Mutations of a Nanobody at a Helix and Strand Surface of the Ribonuclease P Protein

The surface covered by the binder is a mixed one on the Ribonuclease P protein component from the Parcubacteria group, the protein part of an enzyme that trims precursor transfer RNA. A helix supplies one side, neighbouring strands the other, and short loops close the edges. The binder is a nanobody, and both chains are numbered sequentially as shown.

Target sequence: MLPKAHRIAAHNDFEIIMRRGNTLDNGYVRFFWMPNALAKNRFGFLIKTRVFRHAVQRNQWKRVVRDLVQPFLNPKTSNTGYDCAMLLYKFPNIASTRTAWQQPICDLLARAGIINHV
Starting nanobody: QVQLVESGGGLVQAGGSLRLSCAVSGRTSGIYDLGWFRQAPGKEREFVATIIVVIDFGLYADSVKGRFTISRDTAKNMVFLQMNSLKIEDTALYYCAVLSRSIPLPVDDVRAYDYWGQGTQVTVSS

The predicted pose of the binder on its target:
Amino acid sequence: MLPKAHRIAAHNDFEIIMRRGNTLDNGYVRFFWMPNALAKNRFGFLIKTRVFRHAVQRNQWKRVVRDLVQPFLNPKTSNTGYDCAMLLYKFPNIASTRTAWQQPICDLLARAGIINHV
Amino acid sequence: QVQLVESGGGLVQAGGSLRLSCAVSGRTSGIYDLGWFRQAPGKEREFVATIIVVIDFGLYADSVKGRFTISRDTAKNMVFLQMNSLKIEDTALYYCAVLSRSIPLPVDDVRAYDYWGQGTQVTVSS
């Protein structure tokens, strides 16, 4: 879904971002981000296993959020050069759709200075 | 207000083990992270370990990774630091700390933590 060059997959990379990165929390997602030495944004997504009982729900959430962040690989729509990790730890009272997640995710990115509010 | 009381410090020989405890009381419902920092004489307070509360996941300074384990007992509002294979350079005053605010600072940054205990001394001898 995201290009490989824009994905965080290595366990050690996640630990570094979680420890040394800045962090914000909106009650559902704990967001970690830090500058990287690349001219591109990279995204990684983690889900606390007790949030979703079924793998289908976990995969659906990951797909929705990956699609939401795809525009922000583009330097015309975002400040680039950040490694970004998003940890879902609480299931919100909203559906797992693009519309339902757009504001919560974009708000975190805007508060972090990675995108501008529109 | 959050109050923190450390205990379990002492004198221990190099290669030994020690377990620190931190009792957490007061308004505990807004805690994001629970951590341990340390300060040796003449040095800055430095990060040791922290727990990201919502996932019960520990993060460690490179100098202690593999030797120290942070853990918590949620029912008793206790945080622990199990210190194994202690070295002389681990000698310091150890502080329990709470991060209870959502400010964009790293979890290993002293400035991120808004409540501190008074510390418990750990002295490692040869």
């Amino acid at each position: 879904m995201l290009p490989k060059a824009h994905r965080i997959a290595a366990h050690n990379d996640f630990e570094i971002i979680m420890r040394r990165g800045n962090t914000l929390d909106n009650g559902y997602v704990r967001f970690f981000w830090m500058p990287n030495a690349l001219a591109k944004n990279r995204f990684g997504f983690l889900i606390k296993t007790r949030v979703f009982r079924h793998a289908v729900q976990r995969n659906q959430w990951k797909r929705v959020v990956r699609d939401l962040v795809q525009p922000f690989l583009n330097p015309k729509t975002s400040n680039t050069g950040y490694d970004c990790a998003m940890l879902l730890y609480k299931f919100p009272n909203i559906a797992s759709t693009r519309t339902a997640w757009q504001q919560p995710i974009c708000d975190l990115l805007a508060r972090a200075g990675i995108i501008n509010h529109v | 207000q959050v109050q923190l009381v450390e205990s379990g410090g002492g004198l221990v020989q190099a290669g030994g083990s020690l377990r620190l405890s931190c009792a957490v009381s007061g308004r505990t419902s807004g805690i994001y992270d629970l951590g341990w920092f340390r300060q040796a004489p003449g040095k800055e307070r430095e990060f040791v370990a922290t727990i990201i509360v919502v996932i019960d996941f520990g993060l460690y300074a490179d100098s202690v990774k593999g030797r120290f384990t942070i853990s918590r007992d949620t029912a008793k509002n206790m945080v622990f630091l199990q210190m194994n294979s202690l070295k002389i350079e681990d000698t310091a005053l150890y502080y329990c700390a709470v991060l209870s605010r959502s400010i964009p600072l790293p979890v290993d940054d002293v400035r991120a933590y808004d409540y501190w205990g008074q510390g418990t001394q750990v002295t490692v001898s040869s």

On the target, the helix presents His11, Glu15, Met18, Arg19 and Arg20. Gly21 leads into a strand carrying Asn22, Thr23, Leu24 and Asp25, and further strands add Arg30, Phe32, Trp33, Leu46 and Leu87, with Lys48 and Tyr89 in loops. The site is therefore greasy in patches but strongly basic overall, with Glu15 and Asp25 as its acids. The nanobody meets it with CDR2 over the helix and the Lys48 edge, CDR3 along Arg19 to Asp25 and Trp33, and CDR1 near Asp25 and Arg30. All structures and binding outcomes here are computed by a model, not measured. Each candidate is compared with the current lead, which at first is the starting nanobody.

1. Against the current lead, V54A likely ties on binding. Val54 lies in CDR2, where its backbone hydrogen-bonds to target Lys48 and its side chain packs against target Tyr89. Ala54 keeps the Tyr89 contact but loses the hydrogen bond in the model. The smaller side chain is still nonpolar, which may be enough at this edge. The lead is unchanged.

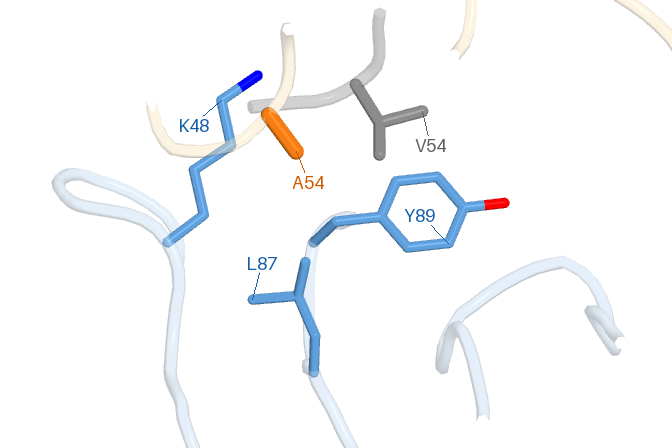
V54A in close-up, with the old side chain gray, the new one orange and target residues Lys48, Leu87 and Tyr89 blue. Here and below, any dashes link polar atoms that lie close in one sampled model; the discussion ignores those that don't recur across predictions.

2. Of the two, the current lead and the V107A candidate, the better predicted binder of the target is the current lead, by a wide margin. Val107, in CDR3, rests against target Arg19. The model gives no reliable placement for Ala107, so its new contacts are unknown. A plausible reason is that alanine offers too little nonpolar surface to cover the arginine. The mutation is dropped.

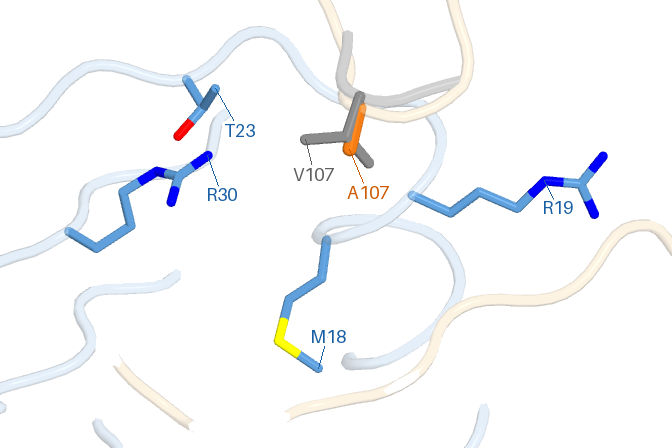
V107A laid onto the earlier design's pose, near target residues Met18, Arg19, Thr23 and Arg30.

3. If the lead is altered by D108S, it is predicted to bind the target far less strongly. Asp108, in CDR3, forms a salt bridge and a backbone-to-backbone hydrogen bond with target Arg19, and also touches target Arg20. Ser108 has no dependable pose. Serine is polar but uncharged, so the loss of a negative charge facing two arginines probably matters. The lead stays as it was.

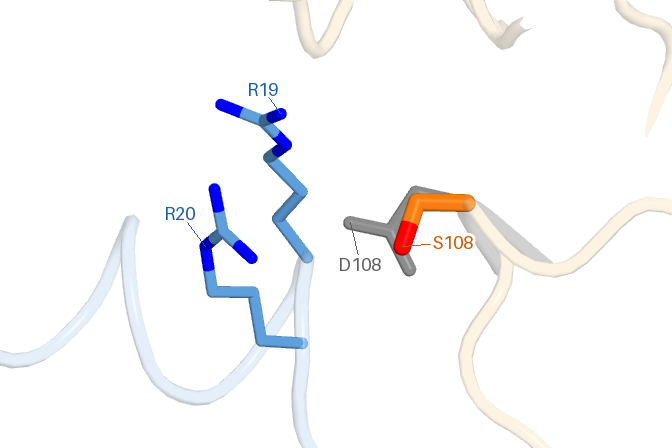
D108S laid onto the earlier design's pose, beside target residues Arg19 and Arg20.

4. In the event of F57S together with P104L, affinity for the target will probably fall sharply. Phe57, in CDR2, packs on target Glu15 and Met18, while Pro104, in CDR3, sits against target Leu24 and Trp33. Neither replacement is placed with confidence. Serine removes a large aromatic surface above Met18, which may contribute, but the pair cannot be separated. Both mutations are discarded.

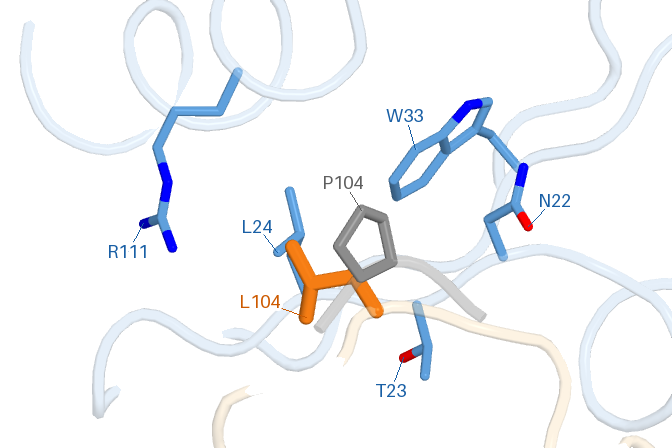
P104L laid onto the earlier design's pose, with target residues Asn22, Thr23, Leu24, Trp33 and Arg111.

5. With P106N and V107D, the binder is expected to bind much less tightly. These CDR3 neighbours cover adjoining ground: Pro106 packs on target Arg20 and Gly21, and Val107 on target Arg19. The altered loop has no trustworthy pose. An acid near arginine might look attractive, yet both mutations replace nonpolar side chains with polar ones, and that lost packing may cost more. Neither can be blamed alone, and the lead is kept.

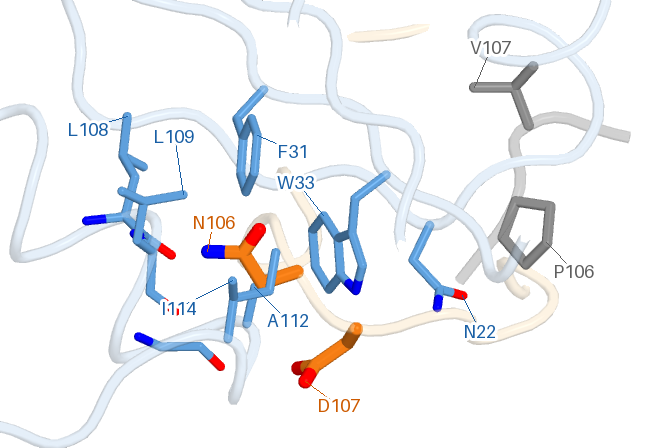
P106N and V107D laid onto the earlier design's pose, with target residues including Asn22, Phe31, Trp33 and Arg111.

6. The candidate carrying L59H and V107F is a drop; it is predicted to bind the target far worse. Leu59, in CDR2, packs on target Met18 and Arg19, and Val107 touches the same arginine from CDR3. The model cannot settle either new side chain. Histidine is more polar than leucine and phenylalanine much bulkier than valine, so either may disturb the packing around Arg19. The lead does not change.

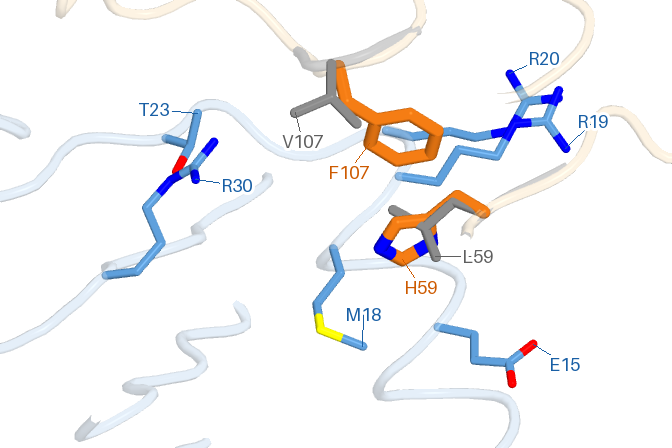
L59H and V107F laid onto the earlier design's pose, around target residues Glu15, Met18, Arg19, Arg20, Thr23 and Arg30.

7. Against the current lead, I55L likely ties on binding. Ile55, in CDR2, packs on target Lys48 and Leu87. Leu55 holds on to Leu87 but leaves Lys48, while the binder's Val54 picks up a contact with Leu87. The two side chains are alike in size and greasiness, which fits so small an effect. The mutation is not carried forward.

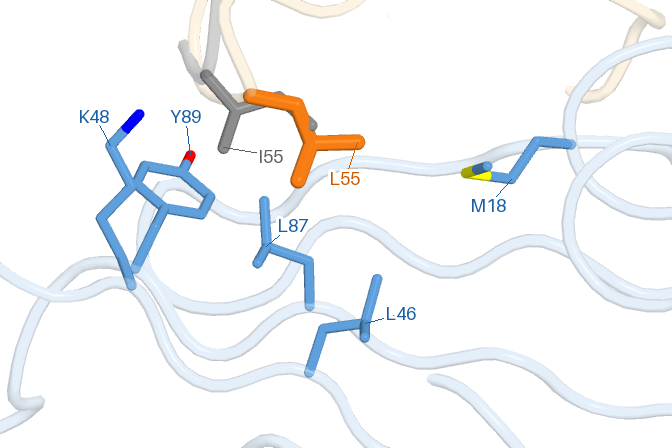
I55L in close-up, with target residues Met18, Leu46, Lys48, Leu87 and Tyr89.

8. Of the two, the current lead and the candidate with Y32E and P106L, the better predicted binder is clearly the current lead. Tyr32, in CDR1, lies against target Asp25, and Pro106, in CDR3, covers target Arg20 and Gly21. No firm pose is found for either replacement. Glu32 would bring a negative charge towards the acidic Asp25, a likely source of repulsion, though P106L may share the blame. The lead remains.

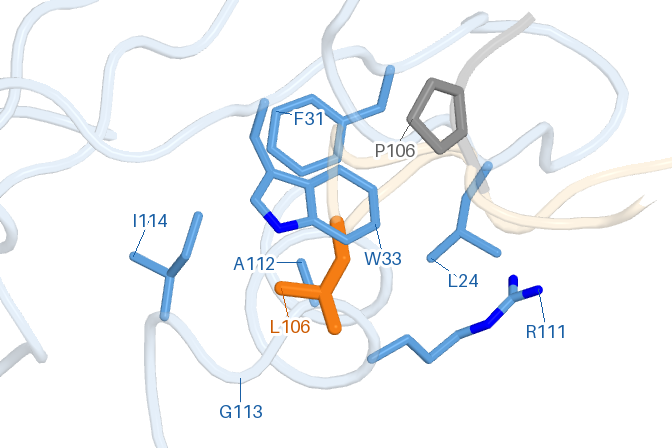
P106L laid onto the earlier design's pose, with target residues including Leu24, Phe31, Trp33 and Arg111.

9. If the lead is altered by Y32L, it is predicted to bind the target more strongly. Position 32, in CDR1, packs on target Asp25 as tyrosine and still does so as leucine. The listed contacts therefore do not explain the gain; they show only that the aromatic ring and its hydroxyl are not needed here. Y32L is carried forward, and the candidate becomes the current lead.

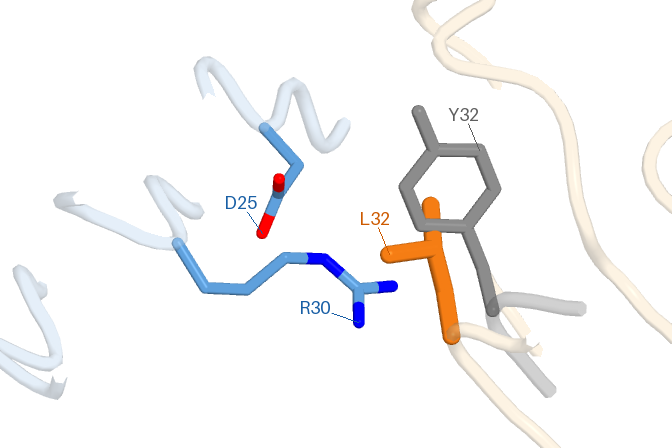
Y32L in close-up, with target residues Asp25 and Arg30.

10. In the event of F57L together with P106V, affinity for the target will probably drop steeply. In the new lead, Phe57 packs on target His11, Glu15 and Met18, and Pro106 still covers target Arg20 and Gly21. Neither Leu57 nor Val106 is confidently posed. Leucine is greasy but lacks the flat aromatic face of phenylalanine, a possible weakness over this helix. The result belongs to the pair, and both mutations are dropped.

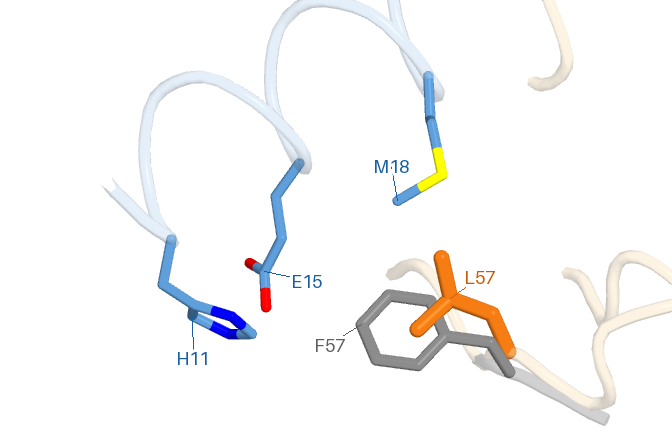
F57L laid onto the earlier design's pose, over target residues His11, Glu15 and Met18.

11. With I52R and P104K, the binder is expected to bind far less tightly. Ile52, in CDR2, is buried against target Met18 and Phe32; Pro104, in CDR3, packs on target Leu24 and Trp33. The new side chains have no reliable placement. Both mutations put a positive charge where a nonpolar group met greasy residues, on a target already rich in arginine, so a penalty is unsurprising. Their shares are unknown, and the lead stands.

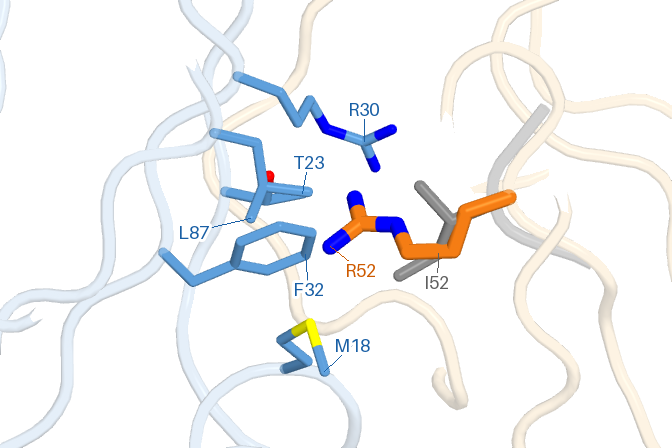
I52R laid onto the earlier design's pose, with target residues Met18, Thr23, Arg30, Phe32 and Leu87.

12. The L59S candidate is a drop; it is predicted to bind the target worse. Leu59, in CDR2, now packs on target Glu15, Met18 and Arg19, whereas Ser59 only grazes the last two. Nearby, Phe47 loses Arg19, Ile52 loses Met18 and Phe57 loses His11. A new backbone hydrogen bond from Leu105 to target Thr23 and packing of Pro106 on target Asn22 do not make up for this. Serine is probably too small and polar to fill the space. The lead is kept.

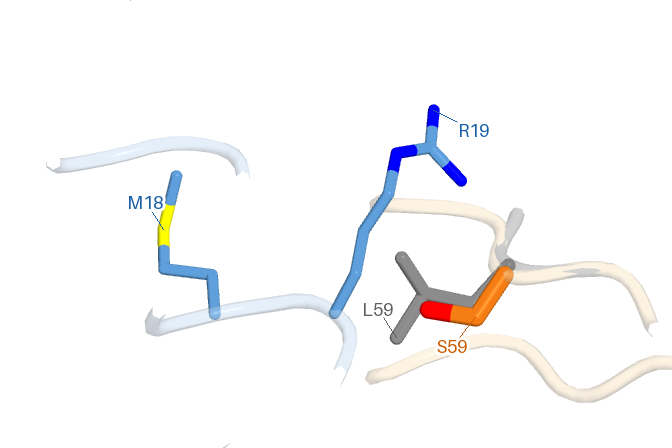
L59S with the old binder laid onto the new pose, beside target residues Met18 and Arg19.

13. Against the current lead, L59W likely loses on binding, and by a large margin. Trp59 keeps only Arg19 of leucine's three target contacts. Phe47, Ile52 and Phe57 lose the same contacts as with serine, and the binder's Lys65 now comes close to the like-charged Arg19. Val54 gains packing on target Arg30, and Leu105 again bonds to Thr23. Tryptophan is probably too large for a space that suits leucine. The mutation is rejected.

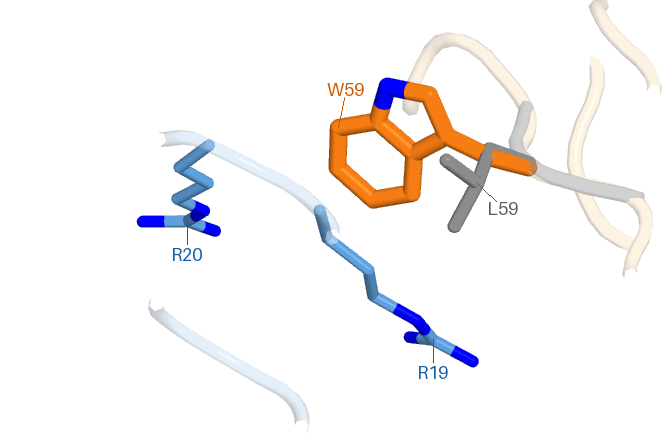
L59W with the old binder laid onto the new pose, beside target residues Arg19 and Arg20.

14. Of the two, the current lead and the candidate with L99F and S102D, the better predicted binder is the current lead. Both positions are in CDR3. Leu99 has no steady target contact, while the Ser102 side chain hydrogen-bonds to the backbone of target Asp25. Phe99 gains packing on target Thr23, but Asp102 gives up that hydrogen bond for a salt bridge with target Arg111. Losing the bond at Asp25 may explain the decline, although the mutations are not tested apart. The lead is retained.

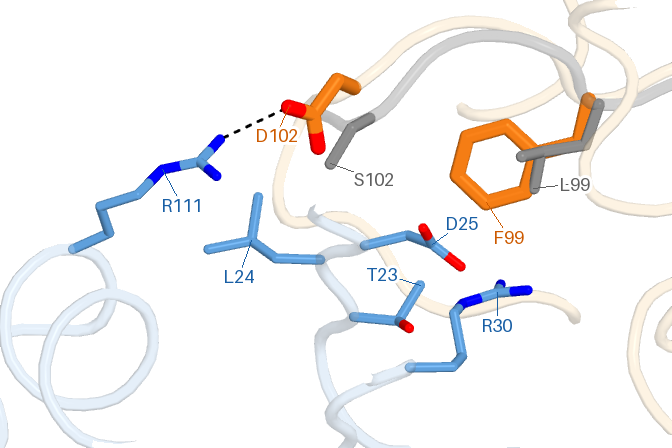
L99F and S102D in close-up, with target residues Thr23, Leu24, Asp25, Arg30 and Arg111.

15. If the lead is altered by F57W and L99R, it is predicted to bind the target more strongly. Trp57, in CDR2, packs on target His11, Glu15 and Met18, just as phenylalanine did. Arg99, in CDR3, lies near the like-charged target Arg30, which is not an obvious benefit. The larger aromatic surface of tryptophan may help, but the contacts do not settle which mutation matters. Both are carried forward together in the new current lead.

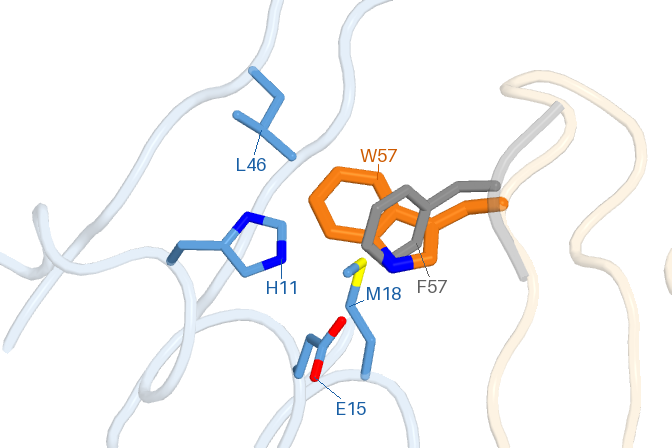
F57W in close-up, with target residues His11, Glu15, Met18 and Leu46.

16. In the event of V54Q together with P104S, affinity for the target will probably stay put. Gln54, in CDR2, keeps the backbone hydrogen bond to target Lys48 and the Tyr89 packing, loses Leu87, and adds hydrogen bonds to target Asp25 and Arg30. Ser104, in CDR3, has only faint contact with target Leu24 and Trp33, which proline had packed against. Trp57 also gains a hydrogen bond to Glu15 and packing on Leu46. New polar contacts may offset lost packing. The lead is unchanged.

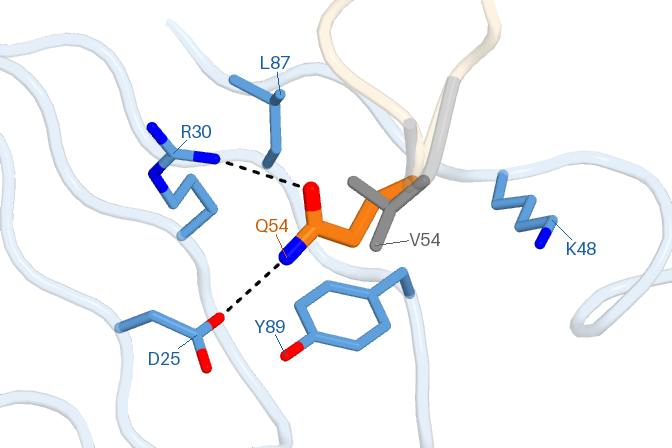
V54Q in close-up, with target residues Asp25, Arg30, Lys48, Leu87 and Tyr89.

17. With S102R and P106H, the binder is expected to bind less tightly. In CDR3, Arg102 trades the side-chain hydrogen bond to the backbone of target Asp25 for a salt bridge with that residue. His106 shifts from target Arg20 towards Asn22, to which it hydrogen-bonds, while keeping Gly21. Elsewhere, Val54 loses its bond to Lys48, Asp62 its salt bridge with Arg19, and Pro104 its packing on Trp33. These losses probably outweigh the gains, but neither mutation is isolated. The lead stays.

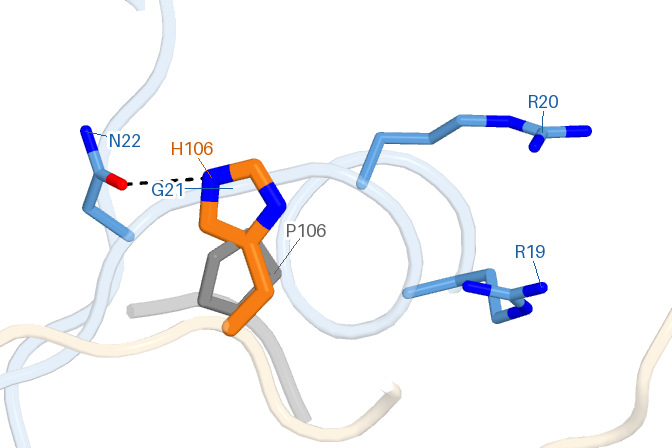
P106H in close-up, with target residues Arg19, Arg20, Gly21 and Asn22.

18. The D108E candidate brings no gain and no loss in predicted binding. Asp108, in CDR3, packs on target Arg19 and forms a salt bridge with it. Glu108 does both and also reaches target Arg20. Since the negative charge is preserved, a similar result is reasonable; the extra length seems to add little. The lead is not replaced.

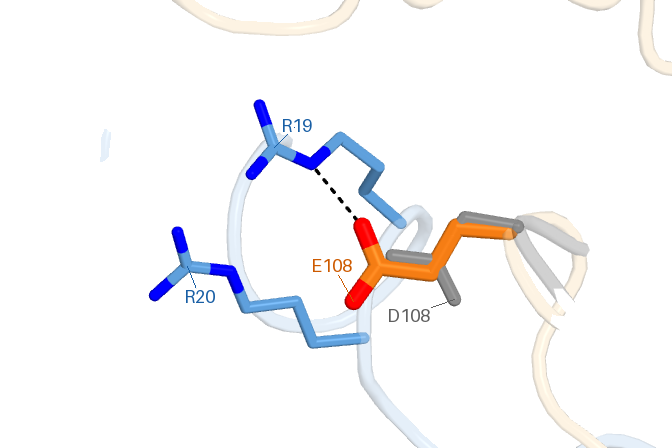
D108E in close-up, with target residues Arg19 and Arg20.

The overall best design is thus the starting nanobody with Y32L, F57W and L99R. It is predicted to bind far better than the start, though the model is only moderately confident in its interface.

Final nanobody: QVQLVESGGGLVQAGGSLRLSCAVSGRTSGILDLGWFRQAPGKEREFVATIIVVIDWGLYADSVKGRFTISRDTAKNMVFLQMNSLKIEDTALYYCAVRSRSIPLPVDDVRAYDYWGQGTQVTVSS

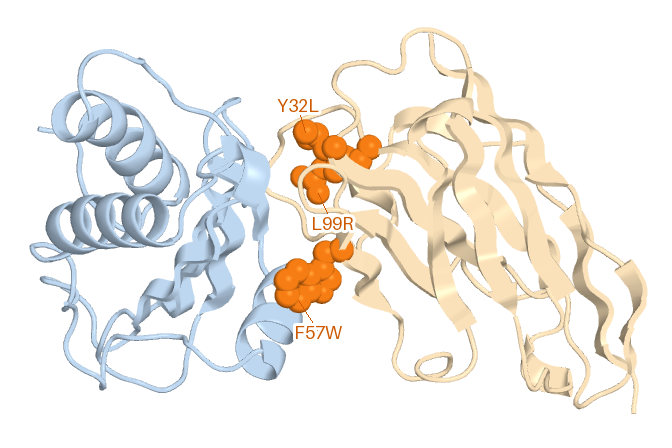
The whole final complex, with the target pale blue, the binder pale orange and the side chains that differ from the start shown as orange spheres.

What this target wants from a binder, as far as the predictions go, is a negative charge for its arginines and well-fitted nonpolar packing around the helix. Position 108 should be acidic: aspartate and glutamate rank alike, whereas serine fails badly. Position 107 favors valine, since alanine alone is costly; aspartate and phenylalanine also fail, though only in pairs. Position 59 favors leucine, with serine too small and tryptophan too large.

Position 57 appears to want a broad aromatic side chain over His11, Glu15 and Met18. Tryptophan belongs to an improved pair, while serine and leucine appear only in failing ones. Leucine is favored over tyrosine at position 32, and glutamate beside Asp25 looks unwise. Arginine at position 99 comes with a gain but has no proven share in it.

Positions 54 and 55 are forgiving, as modest changes there leave predicted binding level. Serine at 102 and proline at 106 are best kept, because every pair that alters them loses, although no single mutation proves the point. Proline at 104 is less clear: leucine and lysine occur in failing pairs, but serine in a level one. Arginine at position 52, against Met18 and Phe32, is also best avoided, with the same caution. The salt bridges from Asp33 to Arg30, Asp62 to Arg19 and Lys65 to Glu15 suit the target's charges, but those binder positions are never varied, so their worth remains untested.